# Reading a Binder Interface One Variant at a Time

A lone tryptophan stands on the rim of a β-sheet, with a tyrosine beside it: a broad aromatic patch that a binder can cover. The sheet belongs to the target, a WGR domain-containing protein from *Corallococcus*. Every structure and every binding effect described here is a computer prediction; none has been measured in the laboratory.

Target sequence: MSHFLANEALRSVVLYHPKPTEGWRYAVYTRKGGILDGRLLDSTPSTSFDEAQARMEQKLVELFGRPSTLRWEETSPGWWTGEALDGEA

Starting binder sequence: SGWFWVILSGVPDANGDELNLVLAVNKGDGVYGQFVEDPEDVDLEDDEDLSPDEVLSRIEDFLNDPDSEAAKLLSDARKAAILAAVREFLAEQ

Predicted complex (target, then binder):
Amino acid sequence: MSHFLANEALRSVVLYHPKPTEGWRYAVYTRKGGILDGRLLDSTPSTSFDEAQARMEQKLVELFGRPSTLRWEETSPGWWTGEALDGEA
Amino acid sequence: SGWFWVILSGVPDANGDELNLVLAVNKGDGVYGQFVEDPEDVDLEDDEDLSPDEVLSRIEDFLNDPDSEAAKLLSDARKAAILAAVREFLAEQ
């Protein structure tokens, strides 16, 4: 199984609605300065953050090939930032 | 997975400094970018082949998307330089 970012280190993720009428979008930031822009394609405007968070964390496993531990904060209304923790799970 | 990536050598930024630019796209929805000083430092996995037209379309859509937080981190000058470099690369294919 191929994991696109297997050799990269996660720094943080932003999870947000680009518009009130759209589902969730994300940006993944790596420690070496990589930026991944994408969408949670099956999400809708009514998809809760808890569901979006769970799906985002599953996508991170698919990208990195390992679980990530994140501290999530709502940094503004509808905009969430997850900061990577140093394996505190 | 379904990622394809290319390295564009000698991409001038807004200050005229040349860096290498890694661009990757996913058949679904993902666009990845990273400026690197040395292309040998790129350590990404790939397992997909996309046409040059698909790569260009995905990069243009990303750079011109006013709702992308990732694209907002790029200055207009940087976006123009990236797009010009991608178009020049594809014209040579």

The tryptophan is the target's Trp79 and its neighbor is Tyr16. Further along lie a greasy stretch (Phe4, Leu5, Ile35, Leu36), the acidic Asp37, and basic residues including Arg25, Arg39 and Lys19. The binder, a 93-residue minibinder, lays its third strand along the target's Ile35–Asp37 edge. Its Tyr32 covers the greasy stretch, while the start of its second helix, around Glu69, faces Tyr16 and Trp79.

Each variant below alters the best design so far, which changes only when a variant is predicted to surpass it.

## Gly28Asp and Asp46Ser

With Gly28Asp and Asp46Ser, predicted binding to the target goes upward, and both mutations are carried forward. Both sites are in binder loops. Gly28 touches nothing on the target, and Asp28 only grazes the target's Leu41; residue 46 makes no contact before or after. Elsewhere, the binder's Trp5 now packs against Phe4, but Asp29 loses a hydrogen bond to the backbone of Arg39 and Asp43 lets go of Asn7. These contacts do not explain the gain.

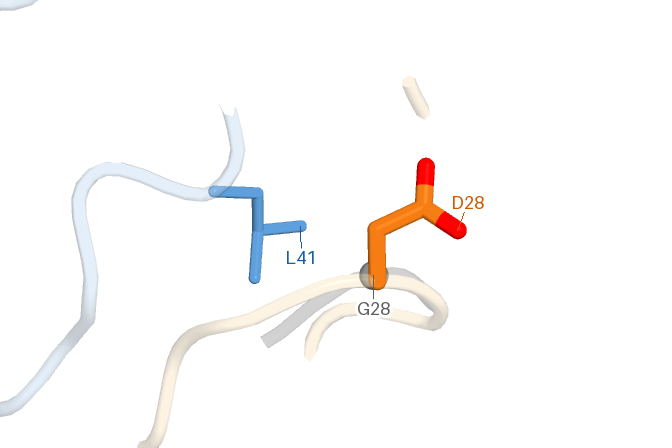
Gly28Asp near the target's Leu41, with the old side chain gray, the new one orange and the target residue blue. Only one of the repeated predictions is pictured each time, with dashes for its possible hydrogen bonds; the text follows the consensus of the predictions, so the two can differ.

## Trp5Tyr, Glu18Pro and Gly33Ala

Trp5Tyr, Glu18Pro and Gly33Ala on the binder: modelled binding is up against the best design so far, so all three stay. Tyr5 still packs on the target's Phe4, as Trp5 did, perhaps because it remains aromatic. Residue 18 is away from the interface. Ala33, in the third strand, keeps its backbone pairing with Ile35. The binder's Asp65 also gains a salt bridge with Arg39, and Ala70 settles against Asp37. Which mutation helps cannot be separated.

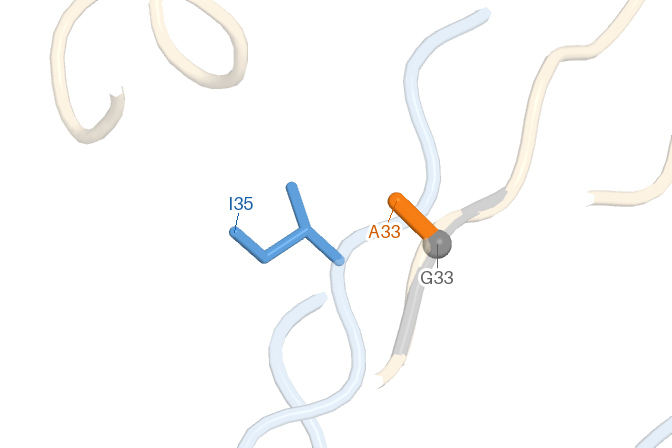
Gly33Ala beside the target's Ile35.

## Trp3Val and Glu69Tyr

It would seem that Trp3Val with Glu69Tyr leaves predicted affinity for the target far lower, and neither is kept. Trp3 packs on the target's Phe4 and Leu36; Val3 reaches only Phe4, plausibly because it is so much smaller. Tyr69 retains the backbone hydrogen bond to Tyr16 and most of Glu69's packing, exchanging Ala27 for Tyr29 while holding Val14, Tyr16 and Trp79. The pair leaves each mutation's share of the loss unknown.

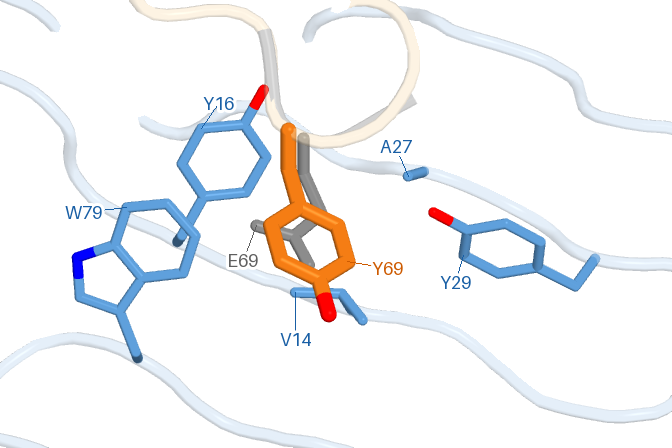
Glu69Tyr among the target's Val14, Tyr16, Ala27, Tyr29 and Trp79.

## Gln34Pro and Ser68Phe

The variant with Gln34Pro and Ser68Phe is predicted to be a badly impaired binder, and the best design so far stands. In that design, Gln34 lies against the target's Gly34, and Ser68 hydrogen-bonds to Asp37. The variant's placement is too uncertain to read new contacts from it. One likely problem is that phenylalanine's side chain cannot form the hydrogen bond that serine makes.

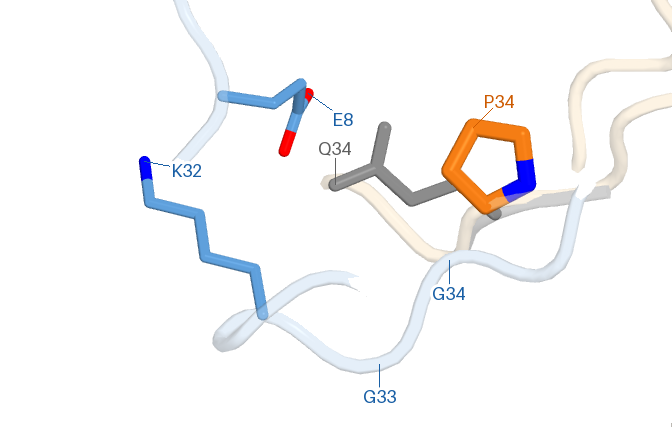
Gln34Pro near the target's Glu8, Lys32, Gly33 and Gly34.

## Ala33Pro, Gln34Asn and Asp43Asn

Following Ala33Pro, Gln34Asn and Asp43Asn, the modelled complex with the target is much less stable, and the mutations are dropped. Ala33 pairs backbone to backbone with the target's Ile35, and Gln34 packs on Gly34; Asp43 has no steady contact. No trustworthy new interface is predicted. Proline lacks a backbone N–H, so it may well disturb the pairing at position 33, though the other two mutations could contribute.

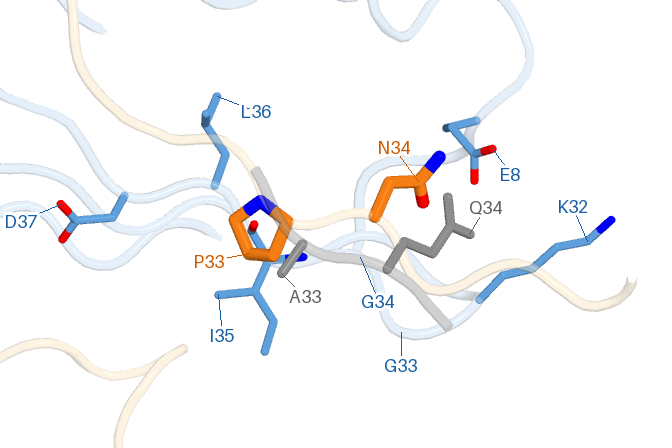
Ala33Pro and Gln34Asn, laid onto the earlier design's pose, near the target's Glu8, Lys32, Gly33, Gly34, Ile35, Leu36 and Asp37.

## Tyr32Ile, Glu69Tyr and Ala70Thr

With Tyr32Ile, Glu69Tyr and Ala70Thr, predicted binding to the target goes sharply downward, leaving the best design so far unchanged. Tyr32 spans the target's Phe4, Leu5, Gly34, Ile35 and Leu36. Glu69 packs on Val14, Tyr16, Ala27 and Trp79 and holds Tyr16 through its backbone, while Ala70 rests on Asp37. The variant's own contacts cannot be read reliably. Isoleucine is greasy but has no aromatic ring, which may leave Tyr32's broad surface poorly replaced.

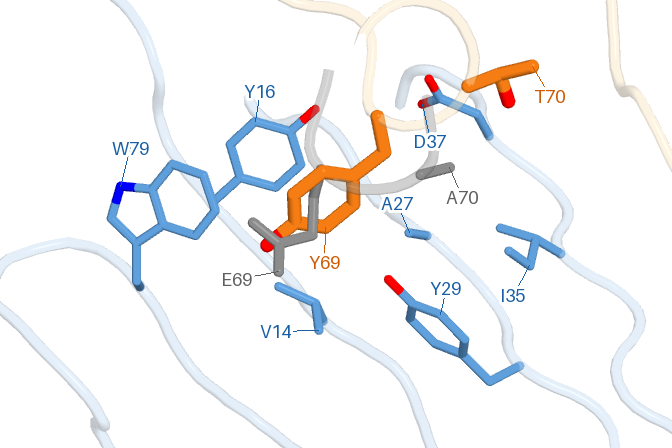
Glu69Tyr and Ala70Thr near the target's Val14, Tyr16, Ala27, Tyr29, Ile35, Asp37 and Trp79.

## Ala33Asp, Gln34Lys and Asp67Gln

Ala33Asp, Gln34Lys and Asp67Gln on the binder: computed binding is far down against the best design so far, and none is retained. Asp33 keeps the backbone pairing with the target's Ile35. Lys34 even gains a salt bridge with Glu8 and packs on Lys32 and Gly34. Gln67 stays on Pro18 but, being neutral, loses Asp67's salt bridge with Lys19, a probable part of the cost. Contacts from the binder's Phe62 to Asp37 and from Asp65 to Arg39 also vanish.

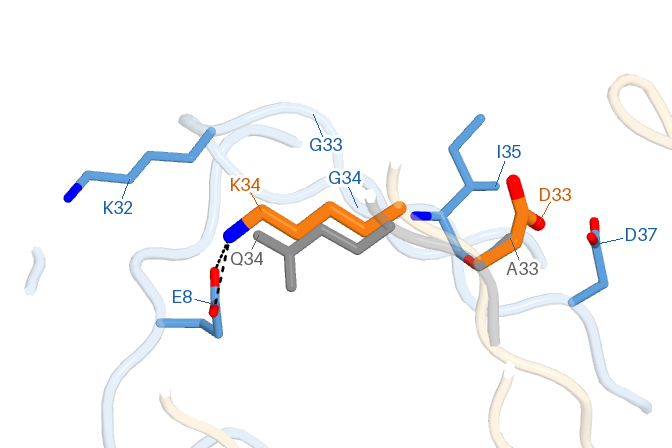
Ala33Asp and Gln34Lys near the target's Glu8, Lys32, Gly33, Gly34, Ile35 and Asp37.

## Gln34Glu and Phe62Leu

It would seem that Gln34Glu with Phe62Leu leaves predicted affinity for the target much lower, so the best design so far remains. Glu34 still packs on the target's Gly34 but now sits close to Glu8, where two negative charges probably repel. Leu62, on the first helix, keeps Phe62's contact with Asp37. The binder's Asp29 no longer touches Leu41.

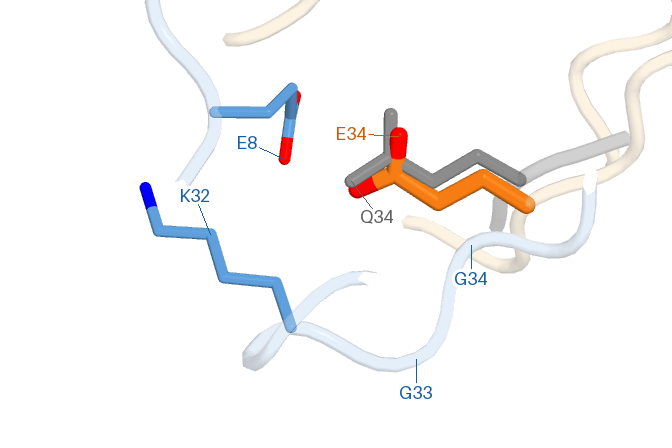
Gln34Glu near the target's Glu8, Lys32, Gly33 and Gly34.

## Leu44Pro and Arg78Gln

The variant with Leu44Pro and Arg78Gln is predicted to be an improved binder and becomes the best design so far. Neither residue steadily touches the target, before or after: position 44 is in a loop and 78 in the third helix. The one new contact is a hydrogen bond from the backbone of the binder's Asp67 to the target's Tyr16. The contacts do not show how such remote mutations bring this about.

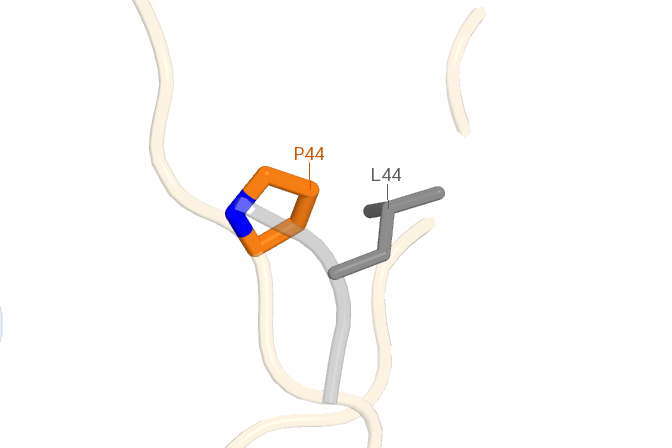
Leu44Pro, with no target residue close enough to be drawn.

## Tyr32Leu and Glu69Lys

Following Tyr32Leu and Glu69Lys, the modelled complex with the target is far less stable, and both mutations are set aside. Tyr32 makes the same five contacts as before. Glu69 packs on the target's Val14, Tyr16 and Trp79, with backbone hydrogen bonds to Tyr16 and Tyr29. The replacements have no dependable predicted placement. Leucine, like isoleucine, lacks tyrosine's ring, a possible reason for the loss, but the charge reversal at 69 is not isolated from it.

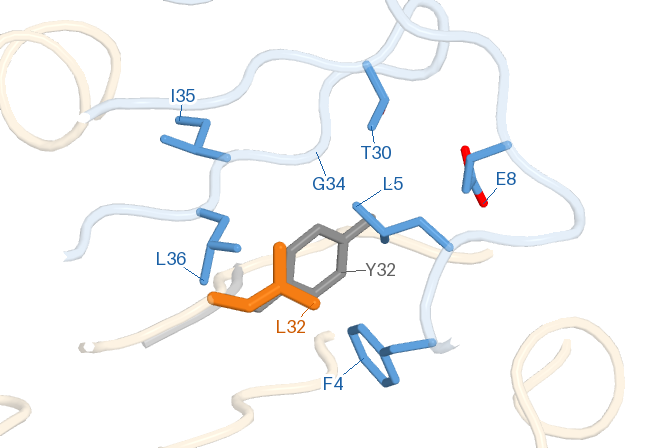
Tyr32Leu near the target's Phe4, Leu5, Glu8, Thr30, Gly34, Ile35 and Leu36.

## Asp28Glu and Tyr32His

With Asp28Glu and Tyr32His, predicted binding to the target goes steeply downward; the best design so far holds. Glu28 skims the target's Leu41 just as Asp28 did. His32 keeps Phe4 and Gly34 and gains a hydrogen bond to the backbone of Ile35, but gives up packing on Leu5, Ile35 and Leu36. A smaller, more polar ring probably suits this greasy surface less well. The backbone bond from the binder's Asp67 to Tyr16 is lost too.

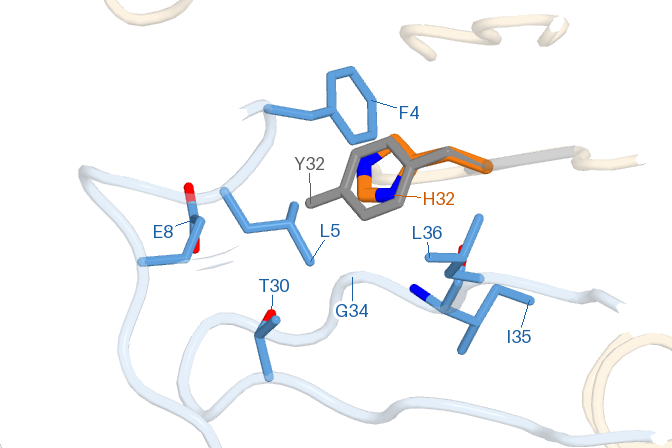
Tyr32His near the target's Phe4, Leu5, Glu8, Thr30, Gly34, Ile35 and Leu36.

## Tyr32Lys and Asp67Ala

Tyr32Lys and Asp67Ala on the binder: modelled binding is far down against the best design so far, and neither goes forward. Tyr32 covers the greasy stretch; Asp67 packs on the target's Pro18, bridges to Lys19 and holds Tyr16 through its backbone. The new contacts cannot be trusted. Lysine would bring a charge to a largely nonpolar surface, a likely penalty, while alanine cannot make a salt bridge.

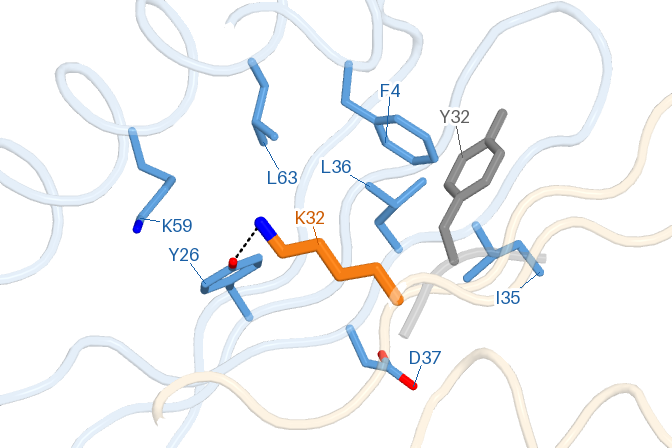
Tyr32Lys near the target's Phe4, Tyr26, Ile35, Leu36, Asp37, Lys59 and Leu63.

## Asp65Glu and Asp67Phe

It would seem that Asp65Glu with Asp67Phe leaves predicted affinity for the target far lower, and both are discarded. Glu65 preserves the salt bridge with Arg25. Phe67 abandons Pro18 and Lys19 to pack on Tyr16 and Trp79, the surface Glu69 had occupied. The binder's Glu69 loses its contacts with both and moves to Tyr29. The bulky newcomer may be crowding it out.

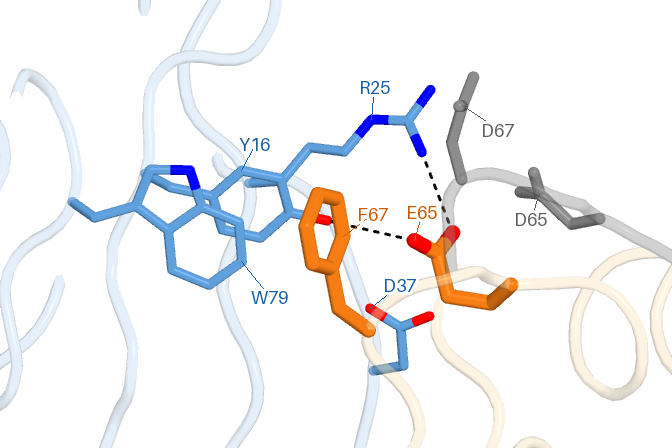
Asp67Phe and Asp65Glu near the target's Tyr16, Arg25, Asp37 and Trp79, with the old binder laid onto the new pose.

## Asp67Asn and Glu69Leu

The variant with Asp67Asn and Glu69Leu is predicted to be an impaired binder, by a plain rather than a large margin, and the best design so far stays. Asn67 keeps the target's Pro18 and the backbone bond to Tyr16 but, without a charge, loses the salt bridge with Lys19, a plausible cost. Leu69 packs on Val14, Tyr16, Ala27 and Trp79, yet its backbone bonds to Tyr16 and Tyr29 are gone. The binder's Ala70 and Leu73 also lose contacts.

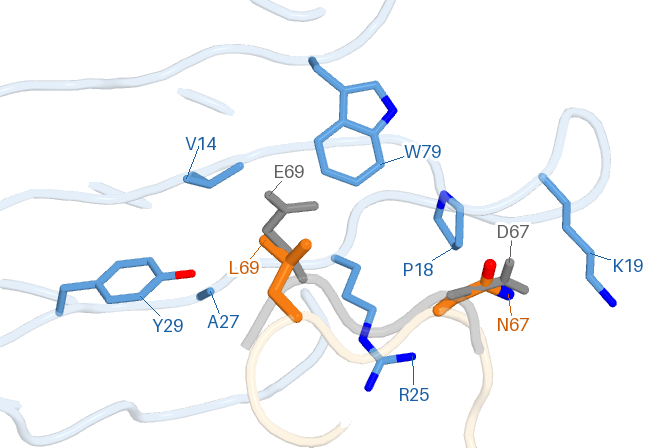
Glu69Leu and Asp67Asn near the target's Val14, Pro18, Lys19, Arg25, Ala27, Tyr29 and Trp79.

## Gly30Asn and Arg58Leu

Following Gly30Asn and Arg58Leu, the complex with the target is predicted to be more stable, and both mutations join the best design so far. Gly30, in the third strand, only brushes the target's Leu36, Asp37 and Gly38. Asn30 hydrogen-bonds to Tyr26 and packs on Leu36, probably because it offers a polar side chain where glycine has none. Residue 58 touches nothing in either case. The binder's Asp28 now packs on Leu41, while Asp29 loses a salt bridge with Lys59.

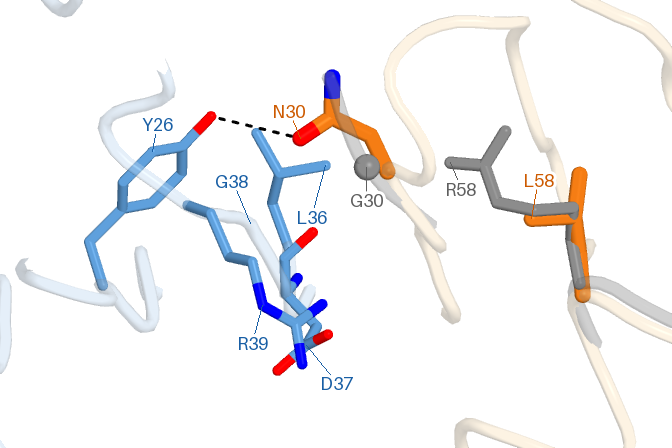
Gly30Asn and Arg58Leu near the target's Tyr26, Leu36, Asp37, Gly38 and Arg39.

## Asp67Arg and Glu69Arg

With Asp67Arg and Glu69Arg, predicted binding to the target goes far downward, and neither is adopted. Arg67 packs on the target's Tyr16, Pro18 and Trp79 but loses the salt bridge with Lys19, whose positive charge it now shares. Arg69 touches only Tyr29, giving up Tyr16 and Trp79. The reversed charge at 67 is a reasonable suspect, though not the only one.

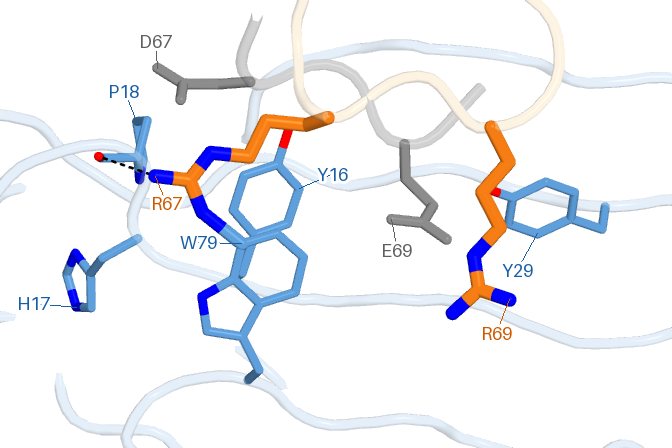
Asp67Arg and Glu69Arg near the target's Tyr16, His17, Pro18, Tyr29 and Trp79, with the old binder laid onto the new pose.

## Phe62Tyr and Glu69Gln

Phe62Tyr and Glu69Gln on the binder: computed binding is plainly down against the best design so far, which is kept. Tyr62 still packs on the target's Asp37. Gln69 still covers Tyr16 and Trp79 but loses the backbone hydrogen bond to Tyr16, which may contribute. The binder's Asn30 and Leu73 also lose their contacts with Leu36 and Tyr29.

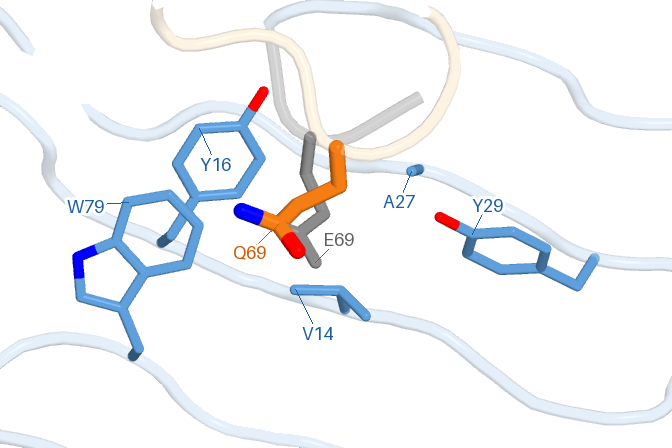
Glu69Gln near the target's Val14, Tyr16, Ala27, Tyr29 and Trp79.

## The final design

The overall best is the design that gained Gly30Asn and Arg58Leu, on top of the mutations carried forward earlier. Its predicted binding is far better than the starting binder's.

Final binder sequence: SGWFYVILSGVPDANGDPLNLVLAVNKDDNVYAQFVEDPEDVDPESDEDLSPDEVLSLIEDFLNDPDSEAAKLLSDAQKAAILAAVREFLAEQ

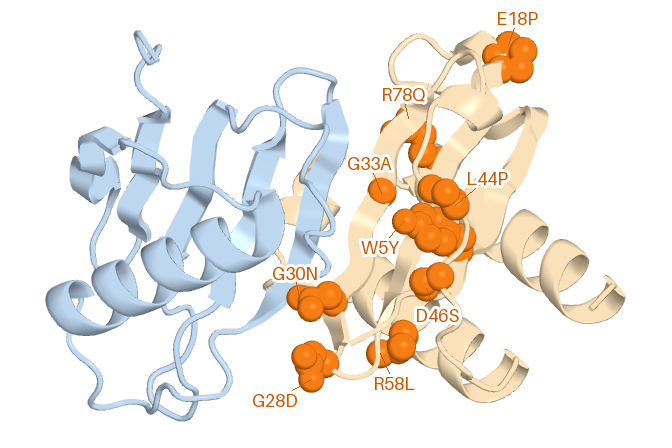
The whole final complex, target pale blue and binder pale orange, with side chains that differ from the start as orange spheres.

## What this target wants from a binder

Every variant combined mutations, so these lessons are what the predictions favor, not isolated effects.

The greasy stretch of Phe4, Leu5, Ile35 and Leu36 favors a large aromatic at binder position 32. Isoleucine, leucine, histidine and lysine there all came with large predicted losses. Tryptophan at 3 and tyrosine at 5 add aromatic cover over Phe4; valine at 3 appeared only in a losing pair.

Along the strand edge, position 33 should keep its backbone pairing with Ile35. Alanine is compatible with a gain; proline and aspartate appeared only in losing variants. Glutamine at 34 is the safest choice, since proline, asparagine, lysine and glutamate all accompanied large losses. Asparagine at 30 looks favorable for reaching Tyr26.

Near Lys19, position 67 favors a short acid: every replacement tried lost predicted binding, including neutral, bulky and basic ones. Facing Tyr16 and Trp79, glutamate at 69 is likewise favored over tyrosine, lysine, leucine, arginine and glutamine, even where packing survived. An acid at 65 can meet Arg25, and serine at 68 can hydrogen-bond to Asp37.

The main things to avoid are losing the aromatic at 32, placing positive charge beside Lys19, and assuming that one new contact, such as a salt bridge with Glu8, will repay losses elsewhere.